Design review of a minibinder against a Halomonas thioesterase domain protein

The target is the thioesterase putative domain-containing protein from Halomonas.

Target sequence: MVGALGITHMAREGDSLTWQLVLAPSLNDKGTGFGGALTAQTTLLGWCWVTLWLRERGLARDVVVAESRQRFHAPVTGDYRLICTPQDPQGPDALAERLRERGKGRIALDQSLYCGDTLCLRATGSYAVLPEA

Starting binder sequence: NESSFDILEDLYEYLKEKYKEKHGDPNEEKAEKYLKRTFRKAVSPFKNEEEKSAFISLASQLLEEMKELIEEEEQ

Predicted starting complex, target first:
């Protein structure tokens, strides 16, 4: 599958959500550089992670990216994959419990970008699940 | 393992269901506005407007591709 975003494959395994992406000219971001496009992709991947997690539980809530931080380690020189996973393996269970108790909660997610075996970018973010309106 | 289509379908159905819970007009323009507000809310804590715009643009583009793929499959 090749769309305007360049995503060719998506997979969920365990607590991970993975996108495979094509680097070449299909990855362009108006008004920001290439790093800004990668930042937006990592953030969106995390938002999708929480959204899918909520859907599995029959919940529909607003999700807010409270914090986001990225560290670039190497240039992205070809097709790559983005992997989103909870920072703490117990994070999803803790979020579920907090939602039951308080109607809101947060989860920390990590994203890693690999070009081949090279880790090019690492991101972390705090995702807040807001209470029902 | 879910396929790529299953993941996209789950995301699209989630957004449709969330829109329906608000019980707006089934008007497609209003649904689009609702979804853009959803993405804008998602990055509301960001201070950099270019970062916000990049996220909103990317999320909106993903949504459009989900819709196109699902509509194509239904035919």

All structures and effects on binding described here are computed, and none has been tested by experiment.

Trial 1 changes binder Asn1 to Ser, Ser4 to Thr and Glu65 to Leu. Versus the starting design, it is predicted to bind better. Ser1 settles against target Glu13. Thr4, in helix 1, adds a backbone-to-backbone hydrogen bond with target Met10, though the bond to target His9 is absent in this model. Leu65 only grazes the target, so the benefit may come from the N-terminus. All three substitutions carry forward into the parent, the best design so far, on which the next trial builds.

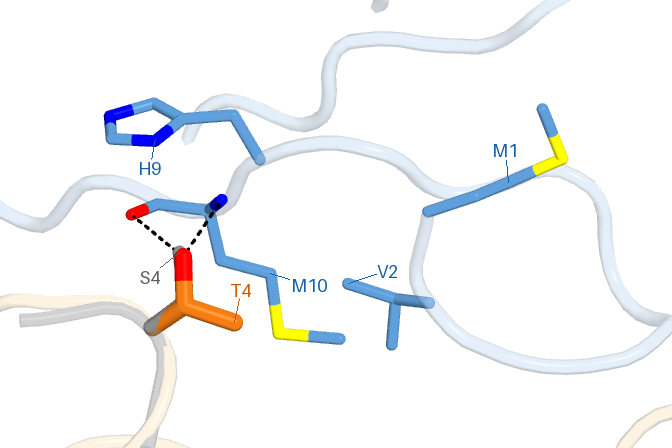
Ser4 to Thr beside target Met1, Val2, His9 and Met10, with the old side chain gray, the new one orange and target residues blue. The close-ups each come from a single predicted structure, whose polar contacts are dashed; the description keeps to bonds found in a majority of the models.

Trial 2 changes Glu2 to Gln and Glu21 to Arg. The predicted outcome is a gain of affinity. Gln2 trades a salt bridge with target Arg12 for a hydrogen bond and keeps the backbone pairing. In helix 1, Glu21 hardly reaches target Ala60, whereas Arg21 lies against it and donates a hydrogen bond to the backbone of target Gly58. That added anchor plausibly helps, and this design becomes the parent.

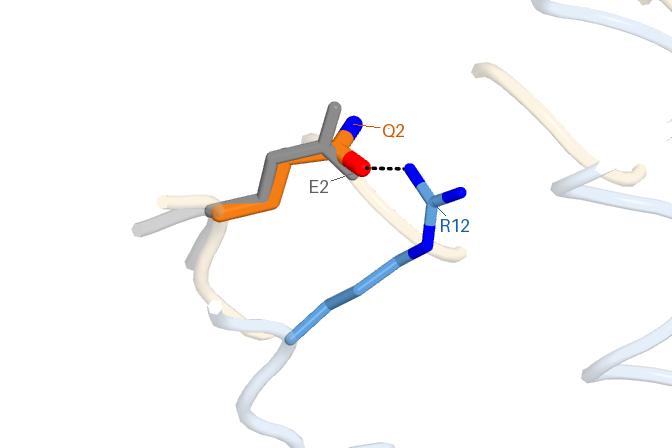
Glu2 to Gln beside target Arg12.

In trial 3, Tyr14 to Phe, Lys18 to Arg and Lys41 to Ile are predicted to leave a poorer binder than the parent. Phe14 keeps its packing in helix 1 but lacks the hydroxyl that bonds to the backbone of target Arg61. Arg18 preserves its salt bridge with target Asp62, while Ile41 in helix 2 forfeits its own. Either missing polar contact could contribute.

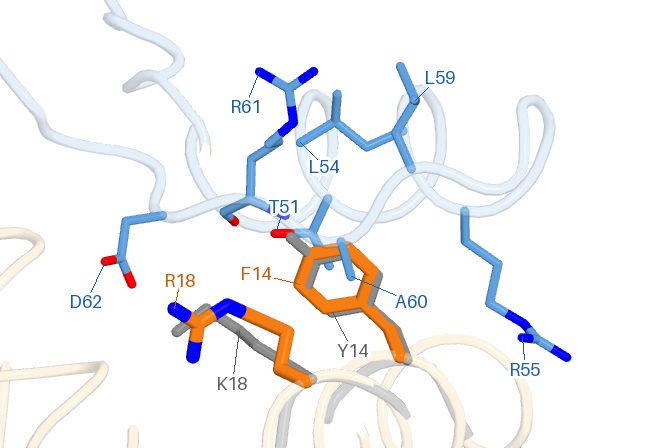
Tyr14 to Phe and Lys18 to Arg near target Thr51, Arg55, Arg61 and Asp62.

After Lys41 to Arg, Ser44 to Arg and Leu62 to Lys in trial 4, modeled affinity stands far below the parent's. Arg41 still pairs with target Asp62, and Arg44 finds no stable partner. In helix 3, Leu62 rests on target Leu5 and Leu44; lysine exchanges that packing for a hydrogen bond to the Leu5 backbone. Placing a charge at this hydrophobic patch is the likeliest cost.

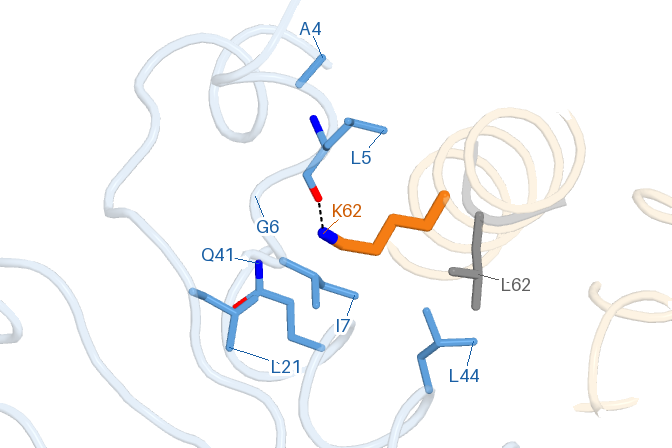
Leu62 to Lys near target Leu5, Ile7 and Leu44.

Trial 5 changes Lys18 to Tyr and Phe55 to Asn, and versus the parent it is expected to bind far worse. The substitutions remove a salt bridge to target Asp62 and a helix 3 ring that covers target Thr43, Leu44 and Trp47. The variant cannot be placed reliably on the target, so its new contacts are unknown.

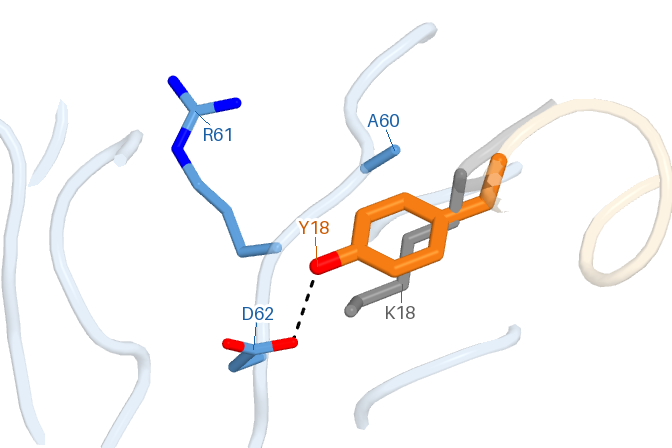
Lys18 to Tyr with target Ala60, Arg61 and Asp62.

For trial 6, with Asp10 to Tyr, Phe46 to His and Gln61 to Leu, the prediction is a large loss of affinity. Tyr10 in helix 1 contacts target Leu52 and Arg55 but cannot form the aspartate's salt bridge to that arginine. In the loop after helix 2, Phe46 spans target Thr43, Val65 and Ser68, while the smaller, more polar histidine retains only Val65. Leu61 adds contact with target Ala4, apparently too little to compensate.

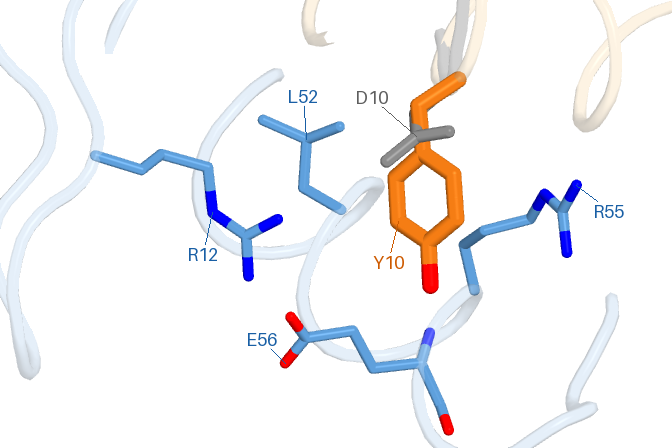
Asp10 to Tyr near target Arg12, Leu52, Arg55 and Glu56.

Against the parent, Gln2 to Tyr, Lys18 to His and Lys41 to Phe in trial 7 are predicted to make a much poorer binder. Tyr2 loses the hydrogen bonds to target Arg12. His18 hydrogen-bonds to target Asp62 and Phe41 leans on it, but neither keeps a salt bridge. Binder Lys22 picks one up, which seems not to make good these losses.

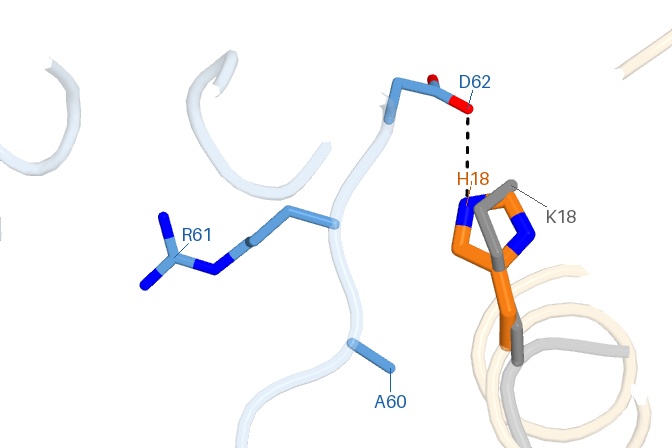
Lys18 to His beside target Ala60, Arg61 and Asp62.

Computed affinity after trial 8, Lys18 to Met and Asn48 to Ser, falls below the parent's. Met18 lies along target Ala60, Arg61 and Asp62 as lysine does, but carries no charge. Loop position 48 has no lasting target contact in either form, so the lost salt bridge is the most plausible cause.

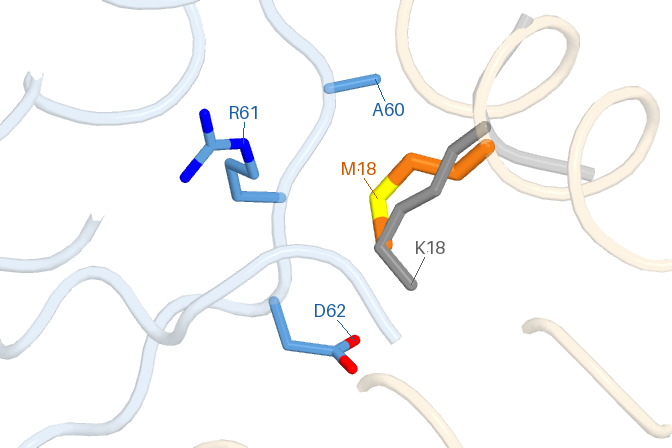
Lys18 to Met beside target Ala60, Arg61 and Asp62.

Trial 9 combines Tyr14 to His, Arg21 to Lys and Ala42 to Gly, and is predicted to bind far worse than the parent. Of the tyrosine's broad footprint, His14 retains only target Thr51. Lys21 lets go of target Gly58 and Ala60, suggesting that charge alone does not hold them. Gly42 loses the backbone hydrogen bond to target Val65, perhaps because glycine loosens the end of helix 2.

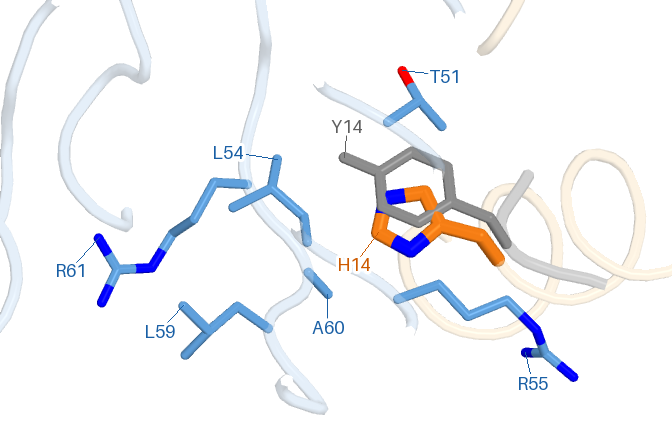
Tyr14 to His near target Thr51, Leu54, Arg55, Ala60 and Arg61.

Trial 10 changes Glu32 to Lys and Ser57 to Lys. The predicted outcome is essentially no change in affinity. These positions, in helices 2 and 3, have no persistent target contact before or after, which probably explains their tolerance of new charges. The parent is retained.

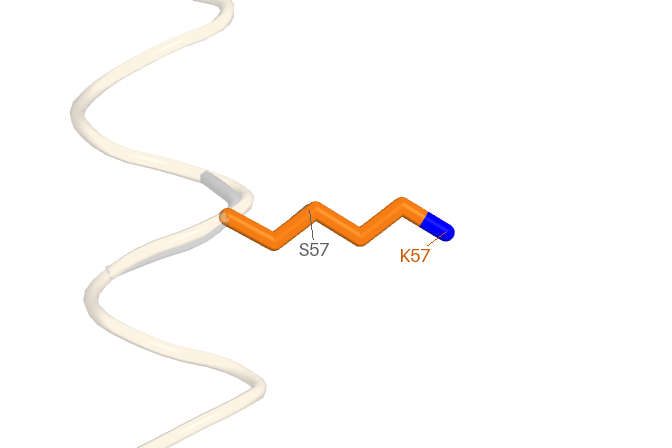
Ser57 to Lys, with no target residue close enough to draw.

In trial 11, Leu11 to Phe and Phe55 to Tyr are expected to leave a much poorer binder than the parent. Leu11 in helix 1 fits against target Cys48, Thr51 and Leu52; phenylalanine trades Leu52 for target Trp47. Tyr55 keeps its neighbors but brings a hydroxyl to a largely nonpolar surface. Binder Leu58 and Leu62 both lose target Leu44, suggesting that the added bulk shifts helix 3.

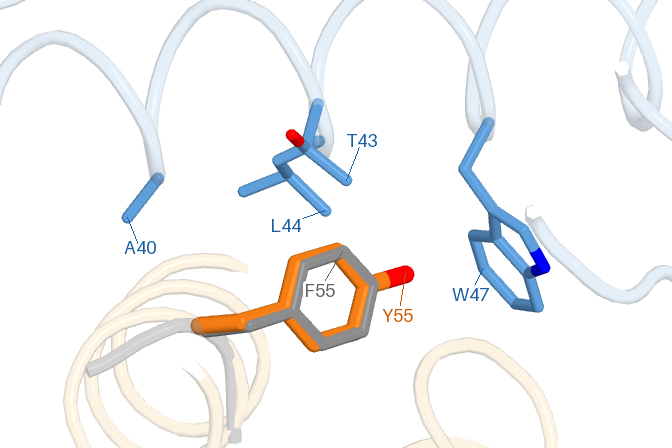
Phe55 to Tyr beside target Ala40, Thr43, Leu44 and Trp47.

After Ser1 to Glu, Leu62 to Val and Leu65 to Val in trial 12, predicted affinity stands below the parent's. Glu1 puts a like charge next to target Glu13. Val65 still touches target Val2, but the shortened Val62 keeps target Leu5 without reaching target Leu44. Repulsion and thinner packing may both contribute.

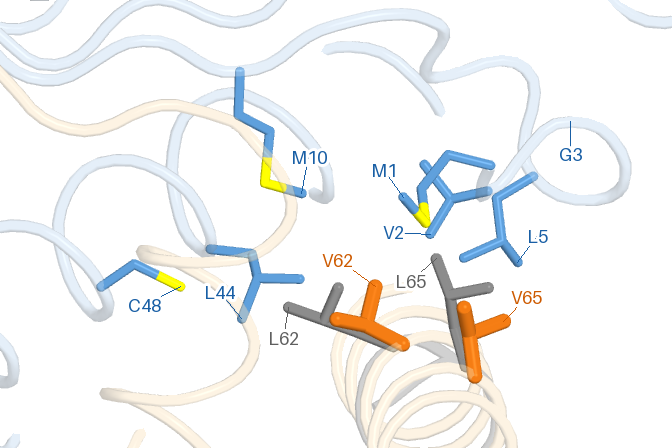
Leu62 to Val and Leu65 to Val near target Val2, Leu5 and Leu44.

Trial 13 changes Glu50, Glu51 and Leu62 each to Gln. Versus the parent, it is modeled as binding far worse. Gln50 and Gln51 only brush the target. Gln62 reaches target Leu5, Ile7 and Leu44, so the trouble may be a polar amide shedding water among hydrophobic side chains. Elsewhere, binder Phe55 loses target Trp47, and binder Arg21 loses its bond to target Gly58.

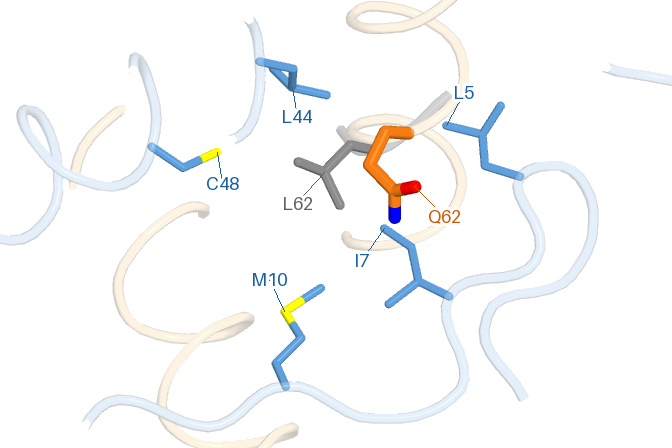
Leu62 to Gln near target Leu5, Ile7, Met10 and Leu44.

For Asp10 to Tyr, Arg21 to Met and Leu62 to His in trial 14, the prediction is a large loss of affinity. Tyr10 gives up the salt bridge to target Arg55, Met21 disengages, and His62 leaves target Leu5 and Leu44 for target Ile7. Binder Gln2 also loses its hydrogen bonds to target Arg12, so the disruption is too widespread to assign to one substitution.

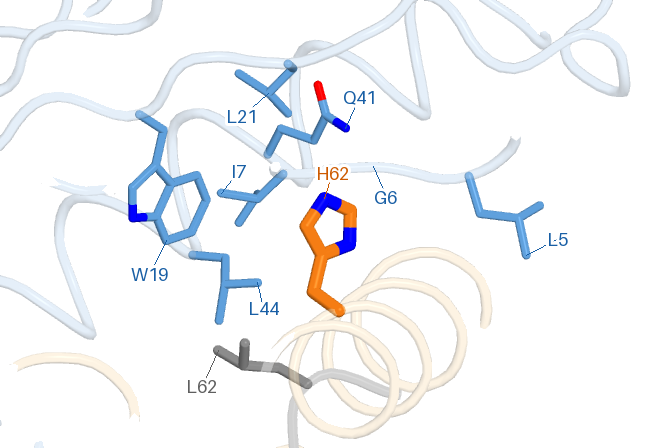
Leu62 to His near target Leu5, Ile7, Trp19 and Leu44.

Against the parent, Phe46 to Trp and Glu50 to Thr in trial 15 are predicted to leave binding about unchanged. Trp46 keeps target Thr43 and Val65, exchanges target Ser68 for Thr39, and hydrogen-bonds to the Val65 backbone. Any benefit may be offset by binder Phe55 losing target Trp47. Position 50 stays unengaged, and neither substitution is kept.

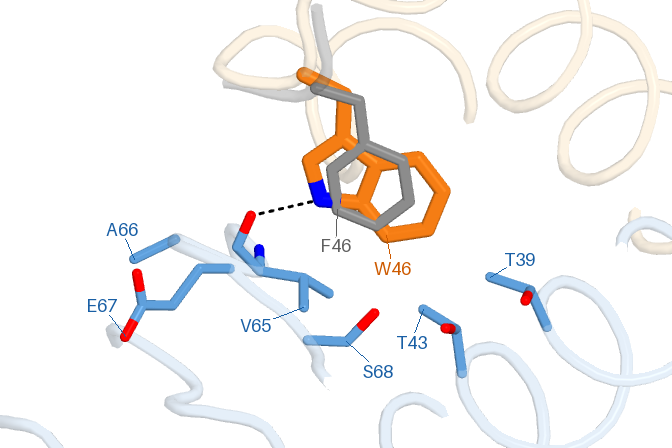
Phe46 to Trp beside target Thr39, Thr43, Val65 and Ser68.

Expected affinity after trial 16, Lys41 to Leu and Ala54 to Met, stands roughly level with the parent's. Leu41 loses the salt bridge but rests on target Asp62 and Val64, while Met54 in helix 3 makes fuller contact with target Thr32 and Gly36. Either this bridge is dispensable or the new packing repays it. The parent stays.

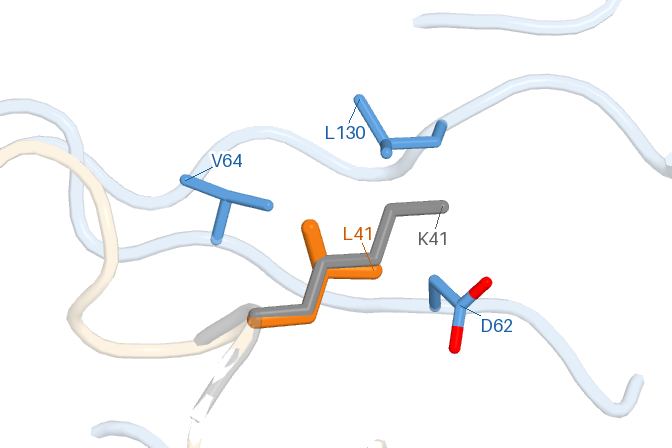
Lys41 to Leu beside target Asp62, Val64 and Leu130.

Trial 17 combines Thr4 to Leu, Arg21 to Val and Pro45 to Ile, and is predicted to bind far worse than the parent. Leu4 keeps the backbone pairing with target Met10 but, having no hydroxyl, loses the parent's other hydrogen bonds to target His9 and Met10. Val21 falls short of the target, and Ile45 in the loop holds target Ala66 but loses target Val64. Each could share in the cost.

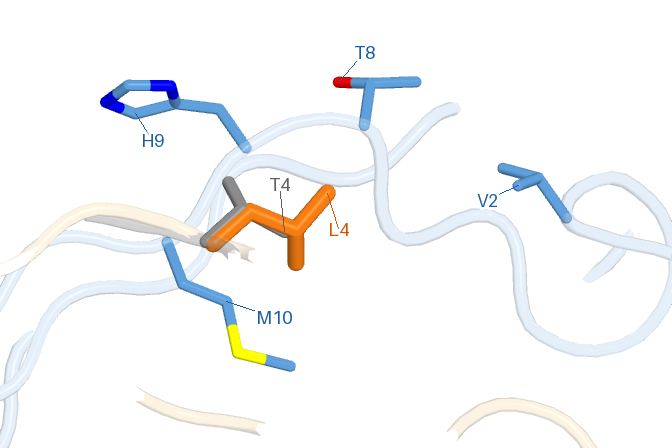
Thr4 to Leu near target Val2, Thr8, His9 and Met10.

Trial 18 changes Arg21 to Tyr, Phe39 to Ile and Glu50 to His. The predicted outcome is a loss of affinity. None of the new side chains engages the target consistently. The likely costs are the arginine's hold on target Gly58 and Ala60 and the aromatic contact between helix 2 and target Trp47.

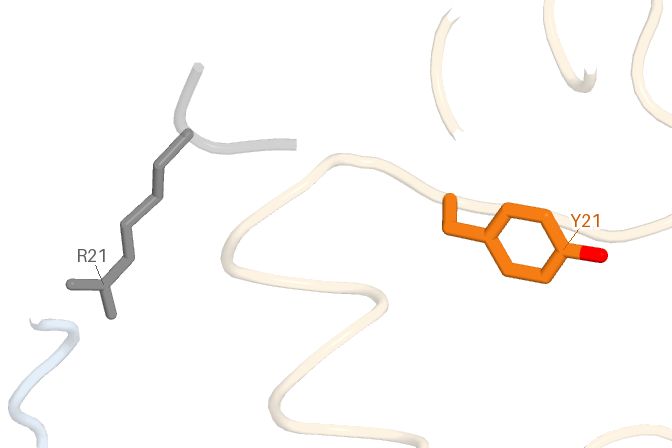
Arg21 to Tyr, with the old binder laid onto the new pose and no target residue close enough to draw.

The best design overall comes from trial 2 and carries Asn1 to Ser, Glu2 to Gln, Ser4 to Thr, Glu21 to Arg and Glu65 to Leu. Its interface is modeled with confidence, and it is predicted to bind better than the start.

Final binder sequence: SQSTFDILEDLYEYLKEKYKRKHGDPNEEKAEKYLKRTFRKAVSPFKNEEEKSAFISLASQLLELMKELIEEEEQ

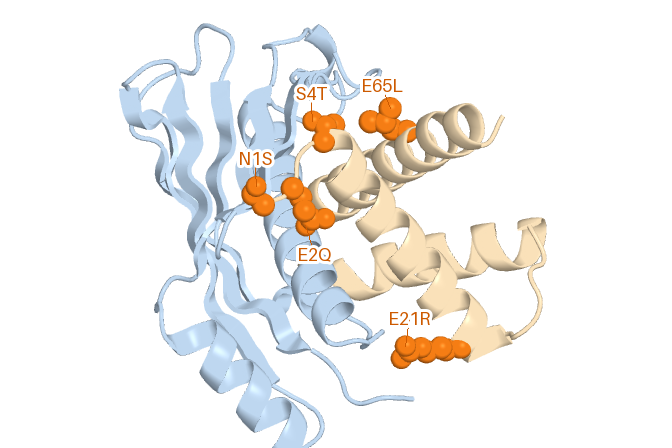
The final complex, with the target pale blue, the binder pale orange and side chains that differ from the start as orange spheres.

The predictions favor a closely fitted hydrophobic center, with binder Leu11, Phe39, Phe55, Leu58 and Leu62 covering target Leu5 and the target helix from Thr43 to Leu52. Position 62 appears to need both the length and the nonpolar character of leucine: valine accompanies a loss, and lysine, glutamine and histidine accompany large ones. Beside this center, the models favor binder Ala42 and Pro45 along the target strand at Val65, and a large aromatic ring at position 46.

Around the edge, they favor specific polar contacts: binder Gln2 and Thr4 pairing with the target strand from His9 to Arg12, binder Asp10 facing target Arg55, binder Lys18 facing target Asp62, and binder Tyr14 and Arg21 bonding to the backbone of the target loop from Gly58 to Arg61. Every replacement of Arg21 loses that hold. Binder positions 32, 50 and 57 look tolerant, and position 41 accepts leucine alongside Met54.

The predictions argue against polar residues or extra bulk in the center, negative charge beside target Glu13, and removing the hydroxyls at binder positions 4 and 14. Because every trial combines substitutions, each of these preferences remains an inference.